# An antibody Fv against a ubiquitin-like domain

The surface covered by this antibody Fv combined acidic side chains, an aromatic and hydrophobic patch, and exposed backbone, mostly on helices and loops. It belonged to a ubiquitin-like domain-containing protein from unclassified Candidatus Arthromitus. Every structure and outcome here was computed by modelling the two partners together, and none was measured.

Target sequence: MVYIQVCIPEKNRIYDFKISTQLNIATLKSLILEAVYNVKYDNEFIRENYLFLSFNDNKKLEDDLTIDDYAIHNGEKFLLI

Starting design: VH: EVKLLESGPGLVQPSQTLSLTCTVSGFSLTDYGVSWVRQPPGKGLEWIAAITRSGRTFYNSALKSRLSINRDTSKSQVFLKMNSLQTEDTAIYFCTRIQGTSAFDYWGPGTMVTVSS VL: DIQMTQSPPSLSASLGDKVTITCQASQDIEGWVAWYQQKPGKAPRQLIRYSSFLSLGTPSRFSGSGSGRDFSFSISNVASEDIASYYCLQSYDGYTFGAGTKLEIK

In silico complex, binder last:
Amino acid sequence: MVYIQVCIPEKNRIYDFKISTQLNIATLKSLILEAVYNVKYDNEFIRENYLFLSFNDNKKLEDDLTIDDYAIHNGEKFLLI
Amino acid sequence: EVKLLESGPGLVQPSQTLSLTCTVSGFSLTDYGVSWVRQPPGKGLEWIAAITRSGRTFYNSALKSRLSINRDTSKSQVFLKMNSLQTEDTAIYFCTRIQGTSAFDYWGPGTMVTVSS
Amino acid sequence: DIQMTQSPPSLSASLGDKVTITCQASQDIEGWVAWYQQKPGKAPRQLIRYSSFLSLGTPSRFSGSGSGRDFSFSISNVASEDIASYYCLQSYDGYTFGAGTKLEIK
């Protein structure tokens, strides 16, 4: 498990999540969208409308890679835009 | 500055294929999707097709059999093709940028397409 | 497919009035509704996103509300520059516009 911060500018808020490091980025985006926007988990149409970026360098995280693939640390900050 | 600009043939004949191009600037097509929306004269807005930032495509179900949307990310262009044109396809065609909860946040000025024999 | 039933099809208002336009979705779409203004000969302009959030540059006299299936858009203190057609858009599954509402000032 790792905890992360996700900044969602559309909401003008930062959200804290505790997540499995085995999740891929697509699944992570779906979980965030469900928690924040109450979107059904399997709504791929909506998920396709969002980028998940590292906060520090704005580098895109690829949907098919995992938290472990990016070596994400506790407290790391991201953008969902 | 985000901009979208439509270009197309203006006048086409029934049964021909419409080819439209949306040229974008101020953003990358790998970061934002693009959609096509049309408006017949004096009528409302109708969504046609979208291509997402990952290249996945979605179509208005009533038109899907006649539509194809593609892109060239290196040229910042999105292409719409519509087969088997009829006079009912006469409309202004807009391209739009897709973003999260905003849906269509930026619009081009539109290009008029007239389908007439 | 998700249908959006927009009403009324037209409105006539006096300067300073409050007007309200509604859209009803054929299913629960949570809050995935945007509202657009279109003046004759122009591209639409987004005023409201995600049911109730003002888009950049939208005057505060515009407002949106609703969730689930029933959505409202209001203009308080109607001004002459508000003469336009207004459309709702759902973005929950595909994209569907409402039929539009034409606002005139009498």

Numbering runs sequentially along each chain. Binder residues are labelled heavy-chain or light-chain, and all others belong to the target.

## The central loop and the Glu48 edge

The first round combined heavy-chain p.Gly100Tyr with light-chain p.Arg49Tyr. The glycine had made a backbone-to-backbone hydrogen bond with Asn49, and the arginine had lain against Glu10, bonding to its backbone. Judged against the starting design, the pair conferred diminished predicted binding and was dropped. No reliable pose emerged, so crowding near Asn49 and loss of a positive charge beside Glu10 were only possible explanations.

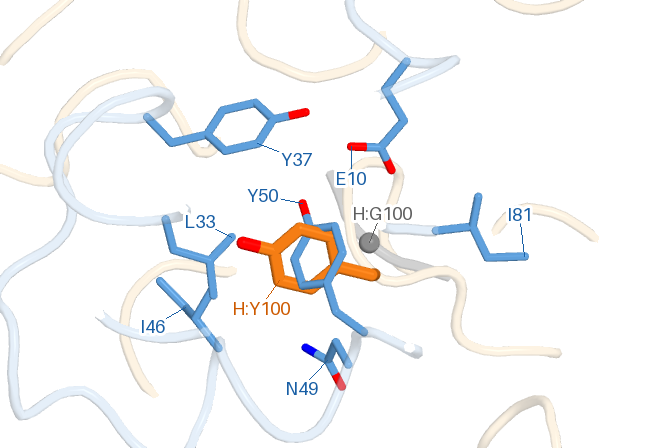
Heavy-chain p.Gly100Tyr overlaid on the earlier pose near Glu10, Asn49 and Tyr50, with the old side chain gray, the new one orange and target residues blue. Here and below, any dashes link polar atoms that lie close in one sampled model; the text follows the consensus of the predictions, so the two can differ.

Heavy-chain p.Thr52Arg replaced a threonine that packed against Glu48 and hydrogen-bonded to it. The modelled interaction lost strength against the working design, still the starting sequence, and the threonine stayed. The variant could not be placed with confidence. Arginine complements glutamate in charge, but was perhaps too long for a site where a short hydroxyl already reached.

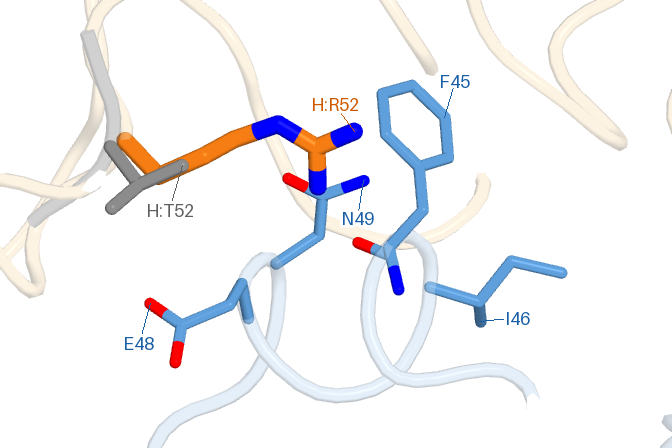
Heavy-chain p.Thr52Arg overlaid on the earlier pose near Phe45, Glu48 and Asn49.

Heavy-chain p.Ile98His/p.Gly100Ala changed both neighbors of Asn49, the isoleucine that packed against it and the glycine bonded to its backbone. The predicted verdict was favorable, and this became the working design. Histidine hydrogen-bonded to Asn49, while alanine traded the backbone bond for packing on Tyr50. A polar ring plausibly suited an amide better than isoleucine had, though neither swap was tested alone.

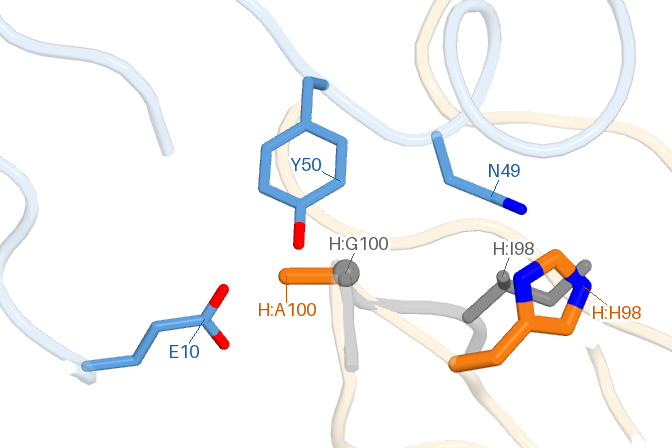
Heavy-chain p.Ile98His/p.Gly100Ala with Glu10, Asn49 and Tyr50.

## The patch from Tyr37 to Ile46

Light-chain p.Tyr50Phe/p.Ser91Phe/p.Gly94Asp altered a tyrosine resting on Tyr37, a serine grazing Phe45 and Ile46, and a glycine just reaching Phe45. After these swaps, the binder showed a large loss in predicted affinity and was set aside. With no trustworthy pose, the cause remained open: a lost hydroxyl, added bulk, or a charge beside an aromatic ring.

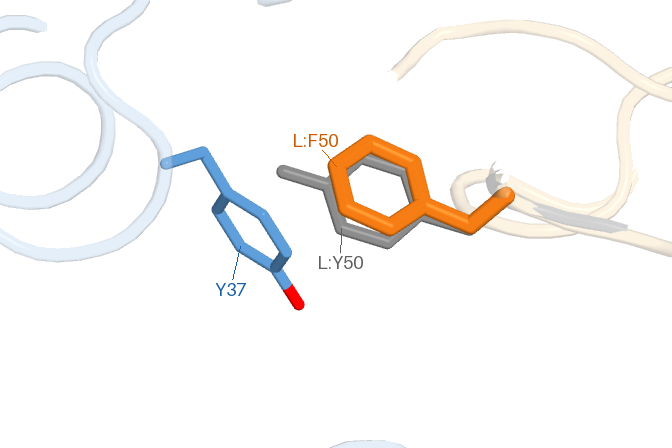
Light-chain p.Tyr50Phe overlaid on the earlier pose beside Tyr37.

The next round joined heavy-chain p.Ala100Gly to light-chain p.Glu30Leu/p.Gly94Pro. The alanine had packed on Tyr50, the glutamate had brushed Tyr37 and Asn38, and the glycine had skimmed Phe45. This binder was predicted to bind far more strongly than the working design and replaced it. The restored glycine recovered its backbone bond with Asn49, leucine packed on Val39, and proline on Phe45. Covering hydrophobic surface while regaining a hydrogen bond probably explained the gain, though the contributions could not be separated.

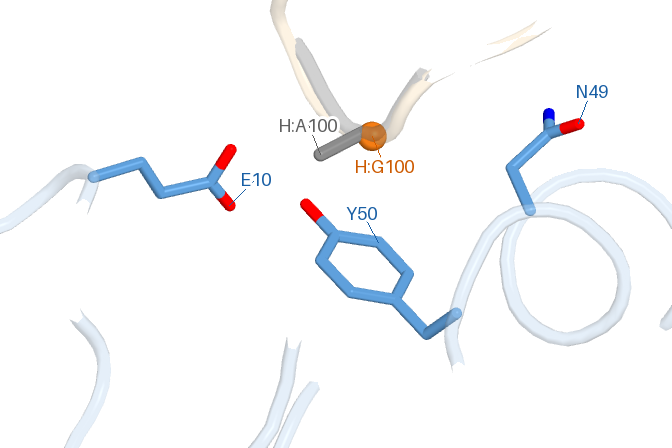
Heavy-chain p.Ala100Gly with Glu10, Asn49 and Tyr50.

## The Lys60 rim and the base of CDR-H3

Heavy-chain p.Thr30Asp/p.Asp31Leu replaced a threonine at the fringe of Lys60 and an aspartate that salt-bridged Lys60 and packed on it and Leu51. Judged against the working design, the pair conferred diminished binding in the model and was not kept. Both new residues only grazed Leu51. Moving the acid one position along had not preserved the salt bridge, a likely reason for the loss.

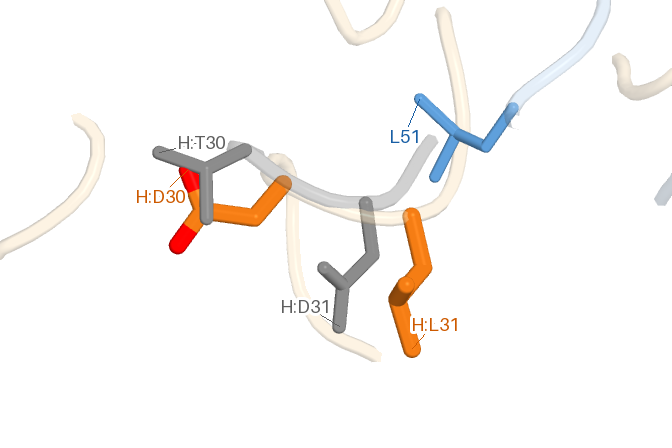
Heavy-chain p.Thr30Asp/p.Asp31Leu near Leu51, with the old binder overlaid on the new pose.

Heavy-chain p.Phe104Leu changed a residue with no persistent target contact. The predicted interaction gained strength over the working design, and the swap was carried forward. Leucine made no lasting contact either, so the interface offered no explanation, although an indirect effect on the loop was possible.

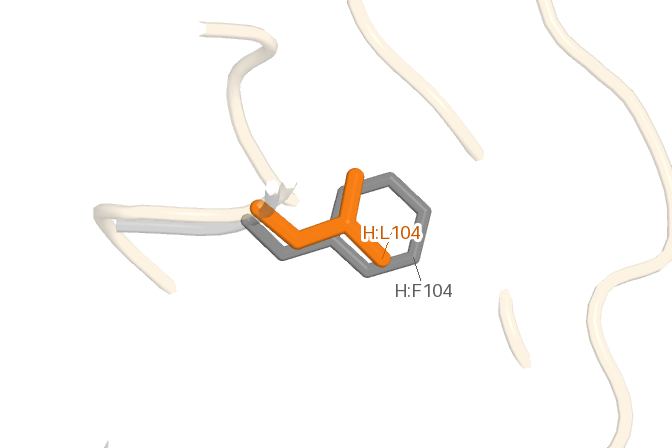
Heavy-chain p.Phe104Leu, with no target residue close enough to be drawn.

## The light-chain edge and its heavy-chain partners

Light-chain p.Leu30Trp/p.Ser91Asn replaced the leucine, then packed on Asn38 and Val39, and the serine lightly touching Phe45 and Ile46. The computed verdict was strongly unfavorable, and both were discarded. Tryptophan kept Asn38 but lost Val39, while asparagine added no firm contact. Heavy-chain Thr101 and light-chain Arg49 each lost a hydrogen bond to Glu10, suggesting that the larger residues had shifted the fit.

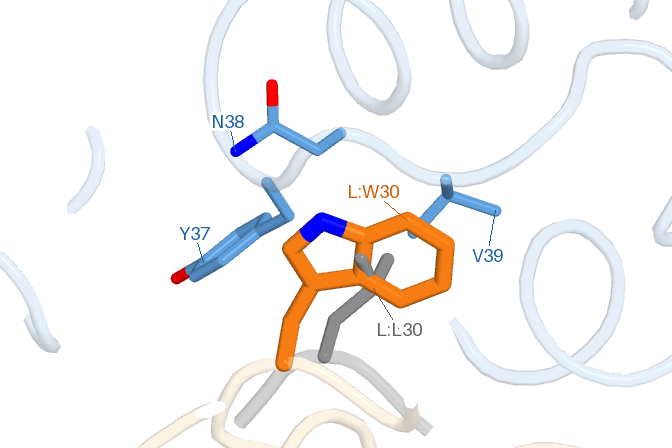
Light-chain p.Leu30Trp with Tyr37, Asn38 and Val39.

Heavy-chain p.Arg53Asn came with light-chain p.Tyr92Asp. The arginine had salt-bridged Asp63 and packed on Glu48 and Leu51, despite the like charges of nearby Lys29 and Lys60. The tyrosine had packed on Ile46, its backbone bonding to Asn43. After these swaps, predicted affinity fell far below that of the working design, which stood. The pose was uncertain, but both replacements were probably too short to retain the packing, and asparagine could not form a salt bridge.

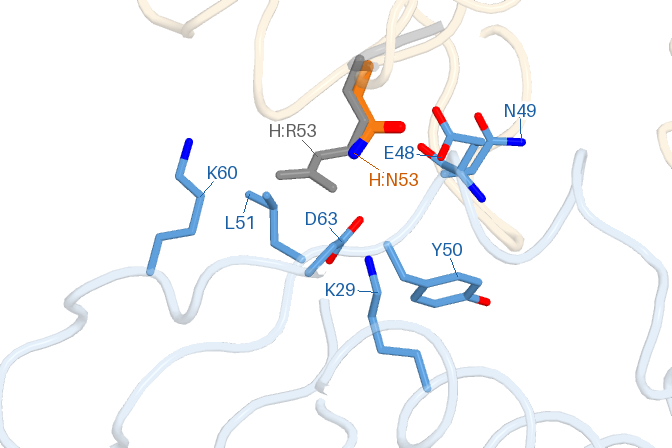
Heavy-chain p.Arg53Asn overlaid on the earlier pose near Glu48, Leu51, Lys60 and Asp63.

Heavy-chain p.Asp105Glu and light-chain p.Asp93Asn changed one aspartate without steady target contact and another just touching Phe45. This binder was expected to bind more strongly and became the working design. The glutamate still had no steady contact, and the asparagine only brushed Asn43 and Phe45. Elsewhere, the heavy-chain Thr30 backbone bonded to Lys60, and heavy-chain His98 packed on Asn49. Removing a negative charge near an acidic helix may have helped, but the contacts did not settle it.

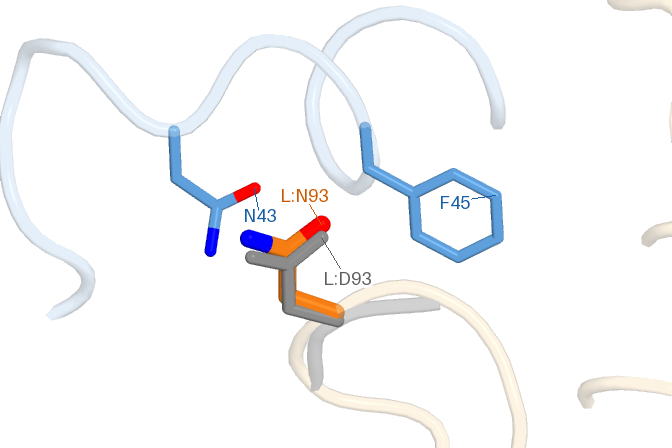
Light-chain p.Asp93Asn with Asn43 and Phe45.

## The acidic side chains

Heavy-chain p.Arg53Leu/p.Arg56Tyr and light-chain p.Tyr50Thr replaced the arginines salt-bridged to Asp63 and Glu44, respectively, and the tyrosine on Tyr37. Judged against the working design, they conferred sharply diminished predicted binding and were dropped. The model found no dependable arrangement. Giving up charge pairing and aromatic packing together was a plausible cause, with no single swap identifiable as responsible.

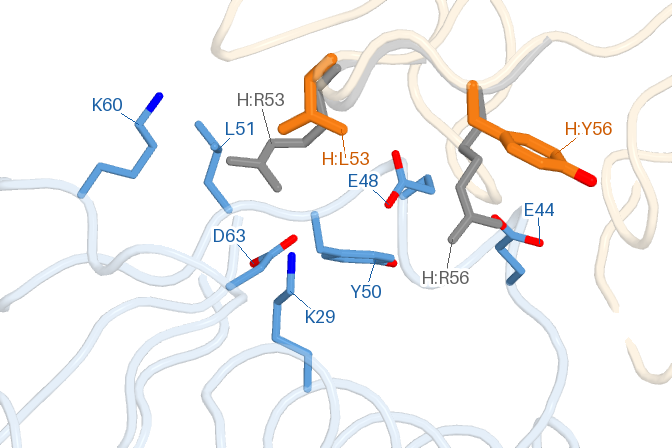
Heavy-chain p.Arg53Leu/p.Arg56Tyr overlaid on the earlier pose near Glu44, Glu48 and Asp63.

Heavy-chain p.Thr30Gln/p.Thr101Tyr changed the threonine whose backbone bonded to Lys60, and another that bonded to Glu10 through backbone and side chain while packing on Glu10 and Tyr37. The modelled interaction lost strength, so both threonines remained. Glutamine scarcely reached Lys60. Tyrosine packed on Glu10, bonded to its backbone and made a backbone bond to Tyr50, but lost the Tyr37 packing. Light-chain Arg49 also lost its bond to Glu10, whose surroundings seemed better suited to a compact hydroxyl.

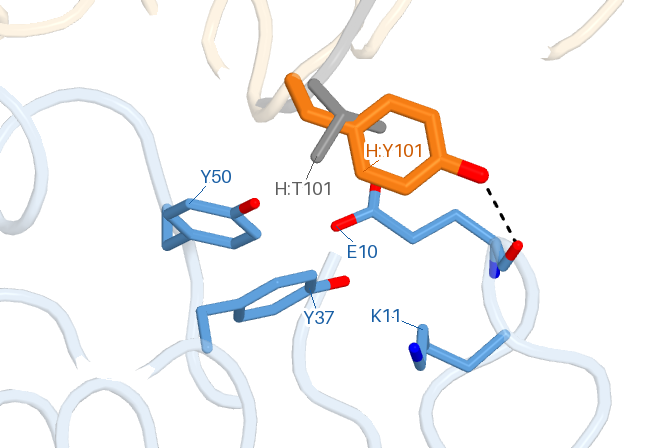
Heavy-chain p.Thr101Tyr with Glu10, Lys11, Tyr37 and Tyr50.

## Around Phe45 and Tyr50

Heavy-chain p.Phe58Trp and light-chain p.Tyr92Glu replaced a ring packed on Phe45 and a tyrosine that covered Val39 and Ile46, its backbone bonded to Asn43. The predicted verdict was neutral, and the working design was retained. Tryptophan still packed on Phe45. Glutamate lost the hydrophobic contacts but kept the backbone bond and added a side-chain bond to Asn43. The changes may have offset one another, with glutamate perhaps reaching where the earlier aspartate could not.

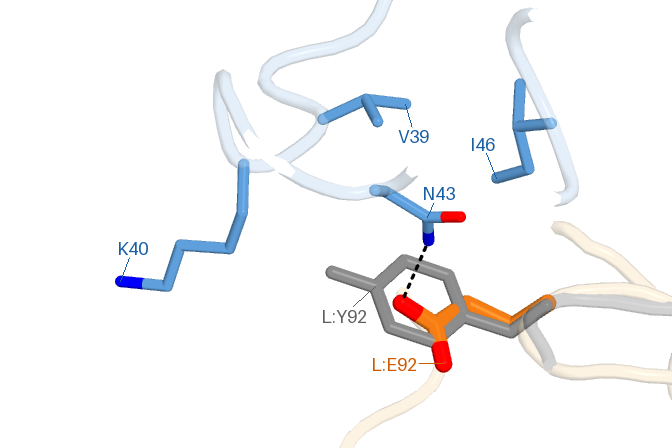
Light-chain p.Tyr92Glu with Val39, Lys40, Asn43 and Ile46.

Heavy-chain p.Gly100Ile and light-chain p.Tyr50Trp enlarged the glycine bonded to Asn49 and the tyrosine resting on Tyr37. Afterward the binder showed a large loss in expected affinity, and neither swap was kept. Isoleucine packed on Tyr50 and Ile81, and tryptophan on Lys11 and Tyr37, but the Asn49 backbone bond vanished. Heavy-chain contacts with Glu48 and Leu51 also thinned, suggesting that the added bulk had unsettled neighboring loops.

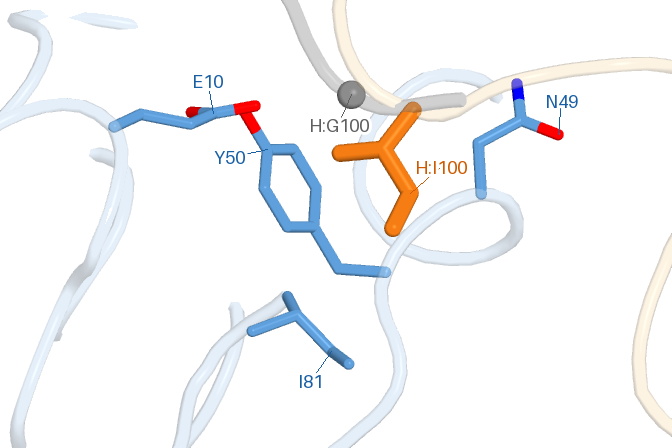
Heavy-chain p.Gly100Ile with Glu10, Asn49, Tyr50 and Ile81.

Heavy-chain p.Phe58Leu and light-chain p.Tyr95Thr replaced aromatic residues that both packed on Phe45. This binder was predicted to bind far more weakly than the working design and was discarded. Its placement was unresolved, but the smaller side chains probably left Phe45 poorly enclosed.

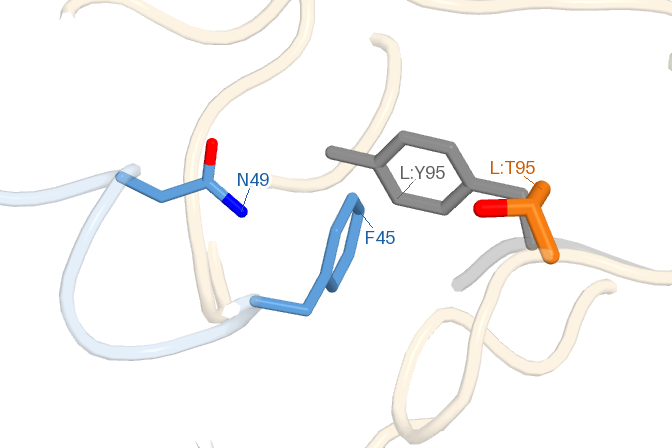
Light-chain p.Tyr95Thr overlaid on the earlier pose near Phe45 and Asn49.

## The whole interface

The best design carried heavy-chain p.Ile98His/p.Phe104Leu/p.Asp105Glu and light-chain p.Glu30Leu/p.Asp93Asn/p.Gly94Pro. It had a confidently modelled interface and far better predicted binding than the start.

Final design: VH: EVKLLESGPGLVQPSQTLSLTCTVSGFSLTDYGVSWVRQPPGKGLEWIAAITRSGRTFYNSALKSRLSINRDTSKSQVFLKMNSLQTEDTAIYFCTRHQGTSALEYWGPGTMVTVSS VL: DIQMTQSPPSLSASLGDKVTITCQASQDILGWVAWYQQKPGKAPRQLIRYSSFLSLGTPSRFSGSGSGRDFSFSISNVASEDIASYYCLQSYNPYTFGAGTKLEIK

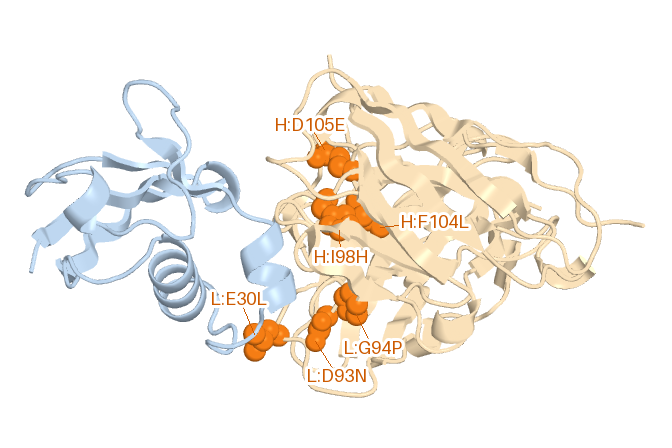
The final complex, with the target pale blue, the binder pale orange and side chains that differ from the start as orange spheres.

The predictions favored rings around Phe45, at heavy-chain 58 and light-chain 95, with proline at light-chain 94. The neighboring hydrophobic patch was covered by light-chain Leu30, Trp32, Tyr50 and Tyr92, although the last gave way to glutamate in a neutral pair of swaps. Asn49 suited a polar ring at heavy-chain 98 and a close backbone approach by heavy-chain Gly100.

Around these, the predictions favored keeping heavy-chain Asp31, Arg53 and Arg56 opposite Lys60, Asp63 and Glu44, and compact hydroxyls at heavy-chain 52 and 101 facing Glu48 and Glu10. They argued against arginine at heavy-chain 52 and, less certainly because those swaps came in groups, against bulk at heavy-chain 100 or light-chain 91, removing the salt bridges, and stripping the rings from around Phe45.